# A minibinder against a Blastocystis HIT domain-containing protein

The binder covered a largely hydrophobic, helical surface near the N-terminus of a HIT domain-containing protein from Blastocystis, along with neighboring loops. All structures and outcomes here were computed by a model, and none was measured experimentally.

Target: MASLCKYEMLVKNTLKLWNYTIAILSKMFSRCIQNAVSLSLMKGGGIRLMSSQAKTLFEKIADKTIPSSIIFEDDKCCAFRDVNPAAPVHFLVVPKKCDNLTQLRFMRDDQEELVGHLIHVASKLAIREGLENGYRIVVNDGKDALQSVFHLHVHVLGGKKCIWPPV

Starting binder: SKDQKEIDKLIDKYIKSGGDKKLLKKLNKKMSKYMKKELGKNFGKLFYKIMDDFIEKMAKKSEKSEEELFEDLFEKLMDLFLLAFA

Modelled complex:
């Protein structure tokens, strides 16, 4: 109960700050904000407007379109620090291309080697980040796992003693 | 909140000044400090970079219109806030 309230407060606070940011920008750039909101709604509702060139948030990180705290990169994947960490060490390992791997449940047989690589990279980075005494790996799949970005990502959490039960 | 009141005062000065870019830079510093406080150091740092890039591009004589620059800003800020849920 306490952890669910904490998550709900995080969501409310983040939305409140987003709305405040938009209100500020609206005051300063009123004409421009209308067009940007319209474009954002088109992209957010774009399931009917299929675009083969729409990039996920994590694809934008991998190609450097948006700034991030990248800590590792190879030809298949990259790792970066969570913008709002849940533990003293919290980073994500993601494939550079989504390639329809939006959730773990949609992994194809030809993607098994890729997903194994993500876990291997996660484990090596955990040691490099000083987590030799332990860490937790999390992959969220679906609504009950609170998945919010539909591009496979592996959480690595550590730097403190973890809690049991995990939920 | 105290941070919001300080930011709101800077916004009023910015509007009254007709768009003084020095006030935009000061605004970015205040907003980014507030974001760091509320959503963490990494979030605040990325917020600052996104805003600073926009402010610098607005100051240059650029091929992109003010509207195009703002659309880029809006998309990047939206992406940053969505990353906070990842």
């Amino acid at each position: 109960m306490a952890s669910l309230c904490k998550y709900e407060m995080l969501v409310k606070n983040t939305l409140k700050l987003w709305n405040y940011t938009i209100a500020i920008l609206s005051k300063m750039f009123s004409r421009c904000i209308q067009n940007a909101v319209s474009l954002s709604l088109m992209k957010g509702g774009g399931i009917r407007l299929m675009s083969s060139q729409a990039k996920t948030l994590f694809e934008k990180i991998a190609d450097k379109t948006i700034p991030s705290s990248i800590i590792f990169e190879d030809d298949k994947c990259c790792a970066f620090r969570d913008v709002n960490p849940a533990a003293p060490v919290h980073f994500l390992v993601v494939p550079k291309k989504c390639d329809n791997l939006t959730q773990l449940r949609f992994m194809r047989d030809d993607q098994e080697e890729l997903v194994g690589h993500l876990i291997h990279v996660a484990s090596k980075l955990a040691i490099r980040e000083g987590l030799e005494n332990g860490y937790r790996i999390v992959v969220n799949d679906g609504k009950d796992a609170l998945q919010s970005v539909f591009h496979l990502h592996v959480h690595v959490l550590g730097g403190k003693k973890c809690i049991w039960p995990p939920v | 909140s105290k941070d919001q009141k300080e930011i709101d005062k800077l916004i009023d000065k910015y509007i009254k000044s007709g768009g003084d870019k020095k006030l935009l830079k000061k605004l970015n510093k205040k907003m980014s400090k507030y974001m760091k406080k509320e959503l963490g150091k990494n979030f605040g740092k990325l917020f600052y970079k996104i805003m600073d890039d926009f402010i610098e591009k607005m100051a240059k004589k650029s091929e992109k219109s003010e509207e195009e620059l703002f659309e880029d800003l809006f998309e990047k800020l939206m992406d940053l806030f969505l990353l906070a849920f990842a």

The 86-residue binder had four helices. Helices 1 and 2 lay along target L17, Y20, I24 and M28, while helix 3 reached target P67 and V83. Helix 4 ran from target F29 past W18 to F58. Each trial was compared with the reference, the best design up to that point.

1. F70K/F74L/A86V came out ahead in the prediction. In helix 4, K70 kept target F29 and I33 from the phenylalanine's wider set of contacts, and L74 kept target I33 and V37. At the C-terminus, V86 added target V149 to alanine's contact with F58. The two aromatic rings were apparently dispensable, though no swap could be credited alone. All three entered the reference.

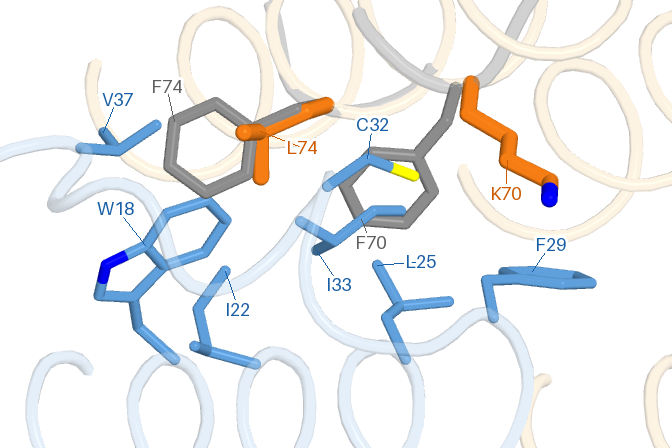
F74L and F70K near target W18, F29, I33 and V37, with old side chains gray, new ones orange and target residues blue. Only one of the repeated predictions is pictured each time, with dashes for its possible hydrogen bonds; the text follows the consensus of the predictions, so the two can differ.

2. I11Y/D79F was a predicted loss. In helix 1, Y11 traded target I24 for M28 while staying against K27. In helix 4, F79 still lay against target L57 and I66, but could not form the aspartate's salt bridge to K60. Leaving that lysine with one fewer charged partner may have contributed.

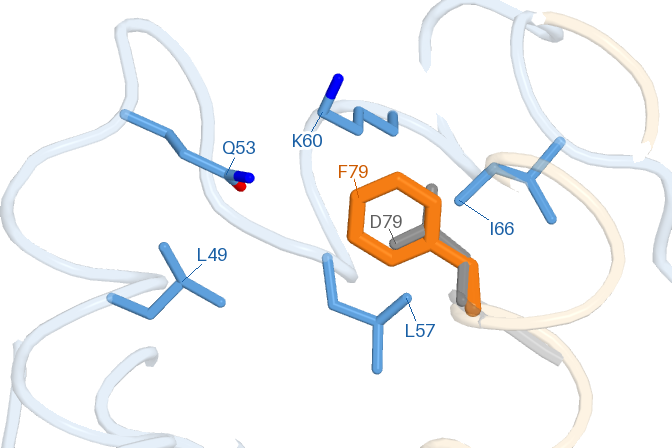
D79F beside target L57, K60 and I66.

3. Y34S/L73H was much less likely to bind, by the model, which could not place the variant reliably. Y34 in helix 2 had covered target L17 and Y20, and L73 in helix 4 had met target L25. A small serine and a polar histidine were probably poor partners for these hydrophobic side chains.

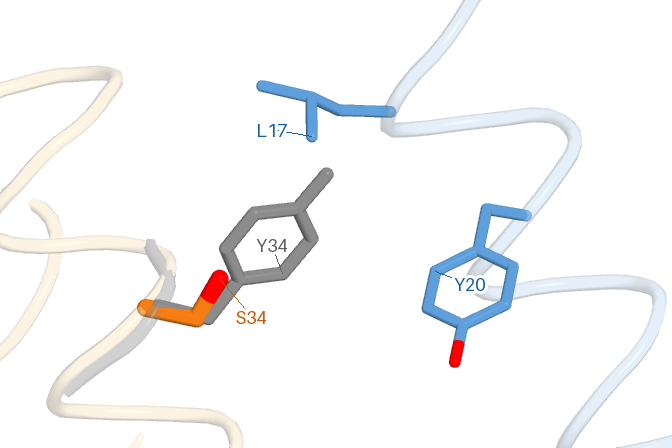
Y34S near target L17 and Y20, with the variant laid onto the reference's pose.

4. The calculation strongly disfavored D8F/K76A and gave it no dependable binding geometry. D8 in helix 1 had hydrogen-bonded to target Y20, which a phenylalanine side chain cannot do. K76 in helix 4 had only grazed target T65 and I66. The missing bond was a plausible cause, but the swaps were not separated.

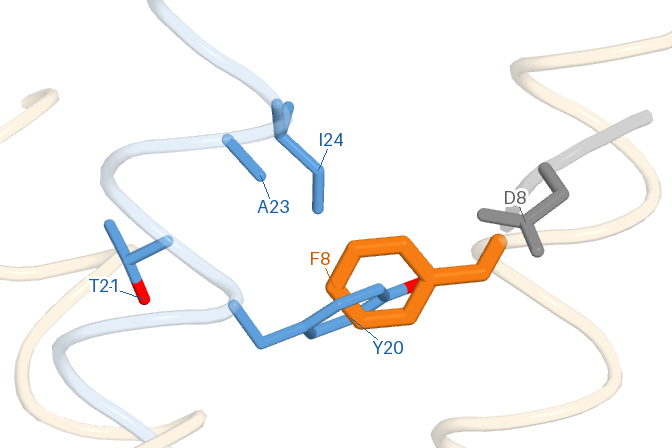
D8F near target Y20, A23 and I24, with the variant superposed on the reference's pose.

5. L46A/F81L/A84G brought a large predicted loss, and its position on the target was uncertain. L46 in helix 3 had rested on target P67 and S68. In helix 4, F81 had covered target L17 and W18, while A84 made only glancing contacts. Every swap shrank a side chain, probably thinning the packing, and glycine may also have loosened the helix.

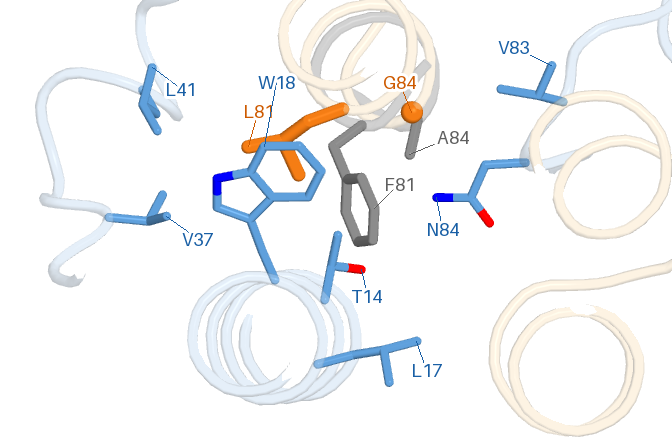
F81L and A84G near target T14, L17, W18, V83 and N84.

6. With I15M/K70L, the binder was more likely to bind, by the model. M15 in helix 1 reached target M28 as well as K27. L70 added target C32 to F29 and I33, a nonpolar patch that plausibly suited leucine better than a charged lysine. Binder D12 also gained a salt bridge to target K27. This design became the reference.

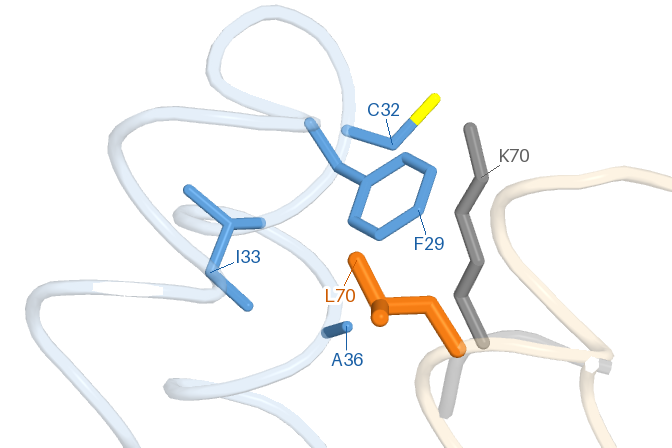
K70L against target F29, C32 and I33.

7. E67Q/V86M came out far behind in the prediction. In helix 4, Q67 gave up the glutamate's hydrogen bond to target N35 for one to the backbone of C32. M86 kept target F58 and extended to L92 and V149. The contacts did not explain a loss this large, and the longer reach brought no net benefit.

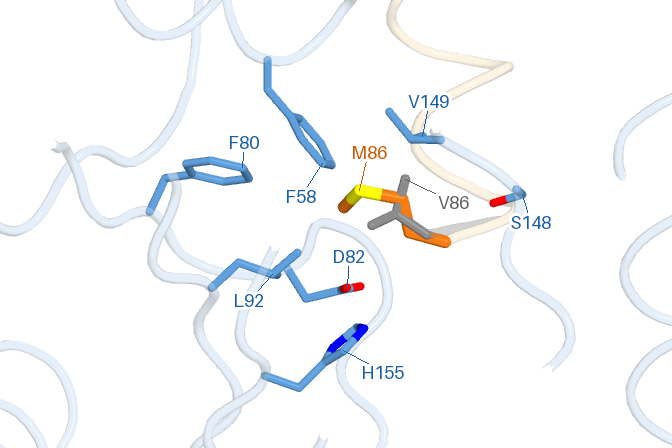
V86M near target F58, L92 and V149.

8. M15Q/L70I left the prediction essentially unchanged, and the reference stayed. Q15 replaced methionine's packing with a hydrogen bond to the backbone of target K27, and binder D12 lost its salt bridge. I70 met the same target F29, C32 and I33 as leucine, suggesting that either aliphatic shape fitted.

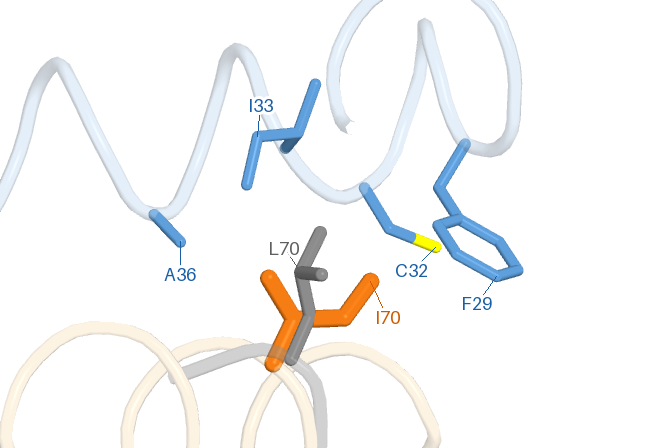
L70I against target F29, C32 and I33.

9. L27R/D79V was strongly disfavored by the calculation. R27 in helix 2 still touched target M28, but brought a charge to a nonpolar contact. V79 kept target L57 and I66 without the salt bridge to K60. As in trial 2, a hydrophobic residue at 79 accompanied a loss, which suggested that the charge there mattered.

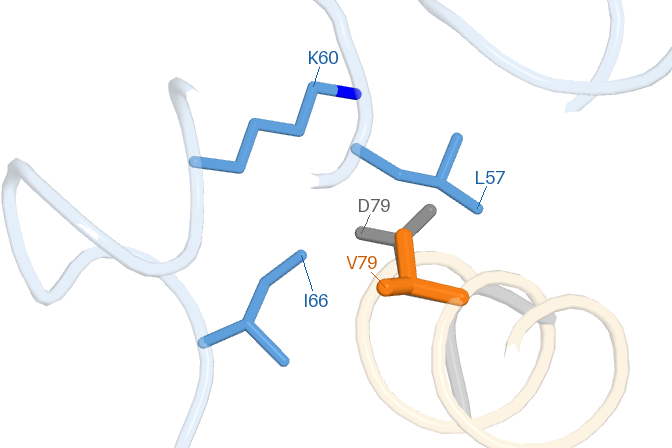
D79V beside target L57, K60 and I66.

10. For D12N/E75P, the model predicted a loss. N12 in helix 1 reduced the salt bridge with target K27 to a hydrogen bond. P75 touched target S40 and gave up the salt bridge to K60, and proline would be expected to strain helix 4. Since trial 8 had tolerated losing the K27 bridge, position 75 seemed the likelier cause.

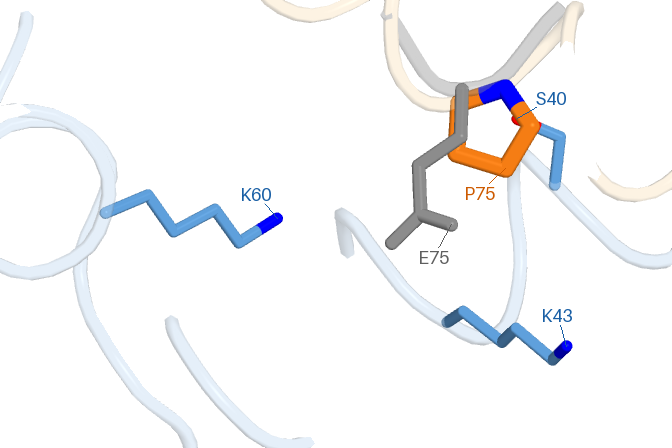
E75P near target S40, K43 and K60.

11. E38Q/L39N/F43V fell far behind in the prediction. Q38 and N39 in helix 2 both stayed on target L17, but the hydrogen bond from 38 to target N13 disappeared and position 39 became polar. In helix 3, V43 still touched target V83 without the backbone hydrogen bond. Binder N42 also lost its bond to the backbone of target D82, so the hold on that loop may have weakened.

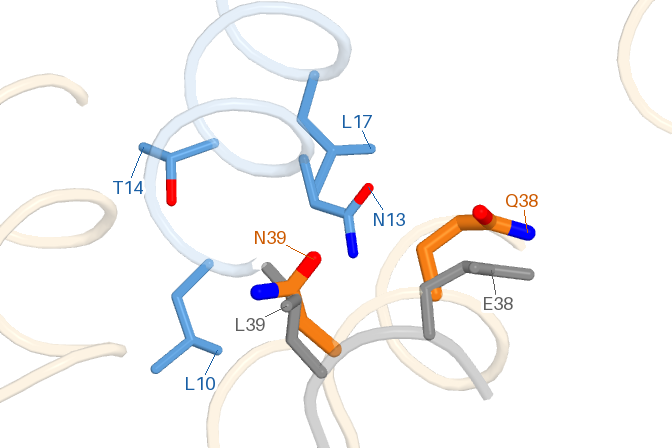
L39N and E38Q near target N13, T14 and L17.

12. Q4E/L46K was much less likely to bind, by the model. E4 in helix 1 preserved glutamine's contacts with target Y20, whereas K46 only brushed target P67 and S68, where leucine had packed. Binder N42 and F43 lost their hydrogen bonds to target D82 and V83. This suggested that leucine helped seat helix 3.

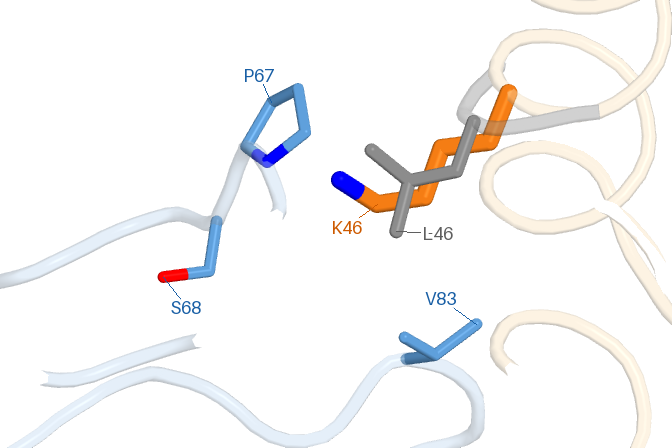
L46K near target P67, S68 and V83.

13. The calculation disfavored E75W/F81V. W75 packed against target S40 and hydrogen-bonded to it, but the salt bridge to K60 was gone. The smaller V81 kept target T14 and W18 and no longer reached L17. Either missing interaction could have outweighed the new ones.

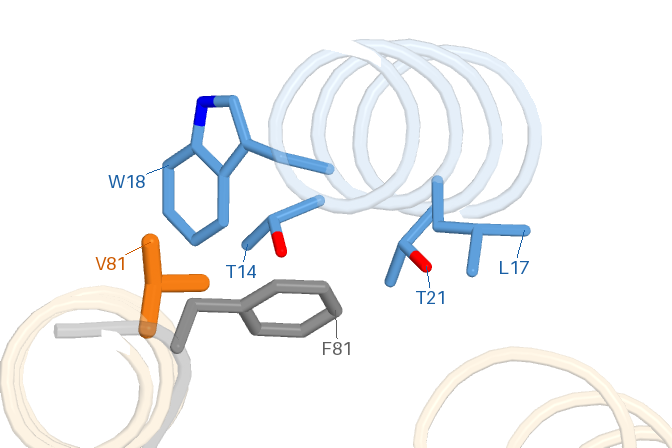
F81V beside target T14, L17 and W18.

14. L74M/A84Y gave a predicted gain. M74 kept target I33 and exchanged A36 and V37 for W18 and I22. Y84 packed against target L10 and N84, which alanine had only skimmed. Hydrogen bonds from binder E38, F43 and E67 were lost, so better hydrophobic packing probably more than compensated. Both swaps were carried into the reference.

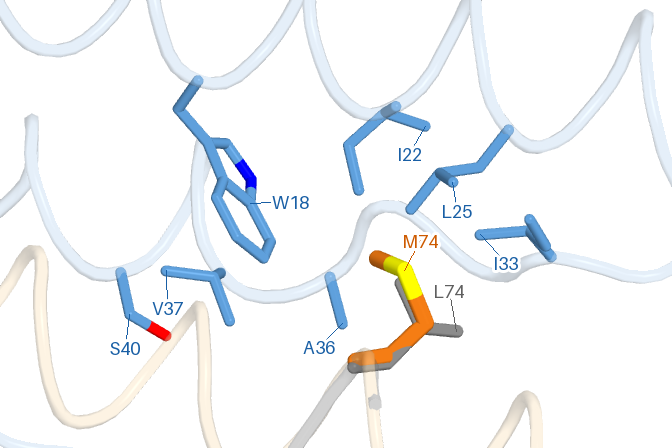
L74M among target W18, I22, I33 and V37.

15. N42V/K76H came out far behind in the prediction, with no trustworthy placement on the target. N42 in helix 3 had touched target V83 and hydrogen-bonded to the backbone of D82, a bond that valine's side chain cannot make. K76 had rested on target I66. Either change could have unsettled the contact with these loops.

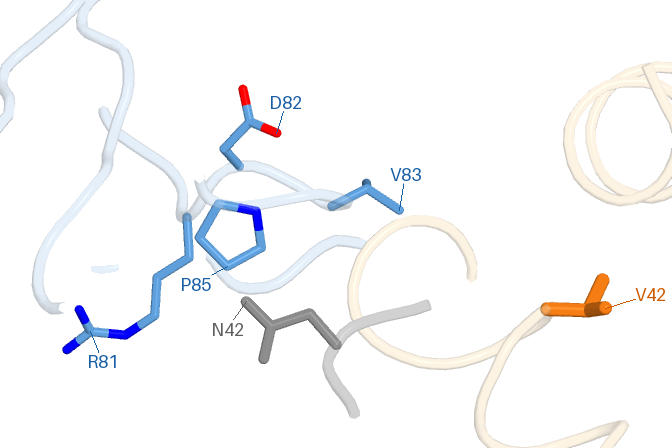
N42V near target D82 and V83, with the variant overlaid on the reference's pose.

16. Q4L/D8W/F81W produced a large predicted loss. L4 still touched target Y20, but positions 4 and 8 both lost their hydrogen bonds to it, and W8 lay against target A23, I24 and K27 instead. W81 kept phenylalanine's partners and added a bond to the backbone of target T14. Binder I7 and Y34 also left target Y20, pointing to disruption around that tyrosine.

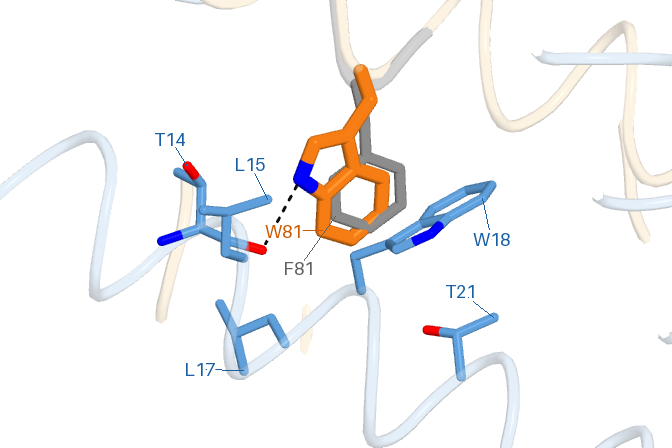
F81W beside target T14, L17 and W18.

The best design came from trial 14 and carried I15M/F70L/F74M/A84Y/A86V relative to the start. By the model, it was far more likely to bind than the starting design, and its interface was predicted with confidence.

Final binder: SKDQKEIDKLIDKYMKSGGDKKLLKKLNKKMSKYMKKELGKNFGKLFYKIMDDFIEKMAKKSEKSEEELLEDLMEKLMDLFLLYFV

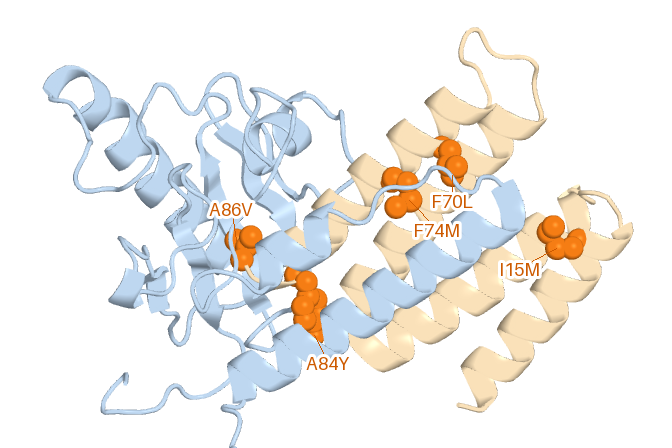
The final complex, with the target pale blue, the binder pale orange and side chains that differ from the start as orange spheres.

## What the predictions favored

Because swaps always came in groups, preferences at single positions remained inferences. The predictions favored hydrophobic packing along helix 4: leucine or isoleucine at binder 70 against target F29 and I33, methionine at 74 against target W18 and I22, and phenylalanine at 81 over target L17 and W18. Tyrosine at 84 suited target L10 and N84, and valine at 86 suited target F58 and V149. The best design also kept binder Y34 and L39 on target L17, L46 on target P67, and L73 on target L25.

The favored polar anchors were binder E75 and D79 paired with target K60, binder D8 bonded to target Y20, and binder N42 bonded to the backbone of target D82.

The calculation argued against replacing those anchors with hydrophobic residues, putting polar or charged side chains at binder 27, 39, 46 or 73, shrinking 34 or 46, resizing 81, or placing proline or glycine in helix 4. Extra contacts alone did not ensure a predicted gain.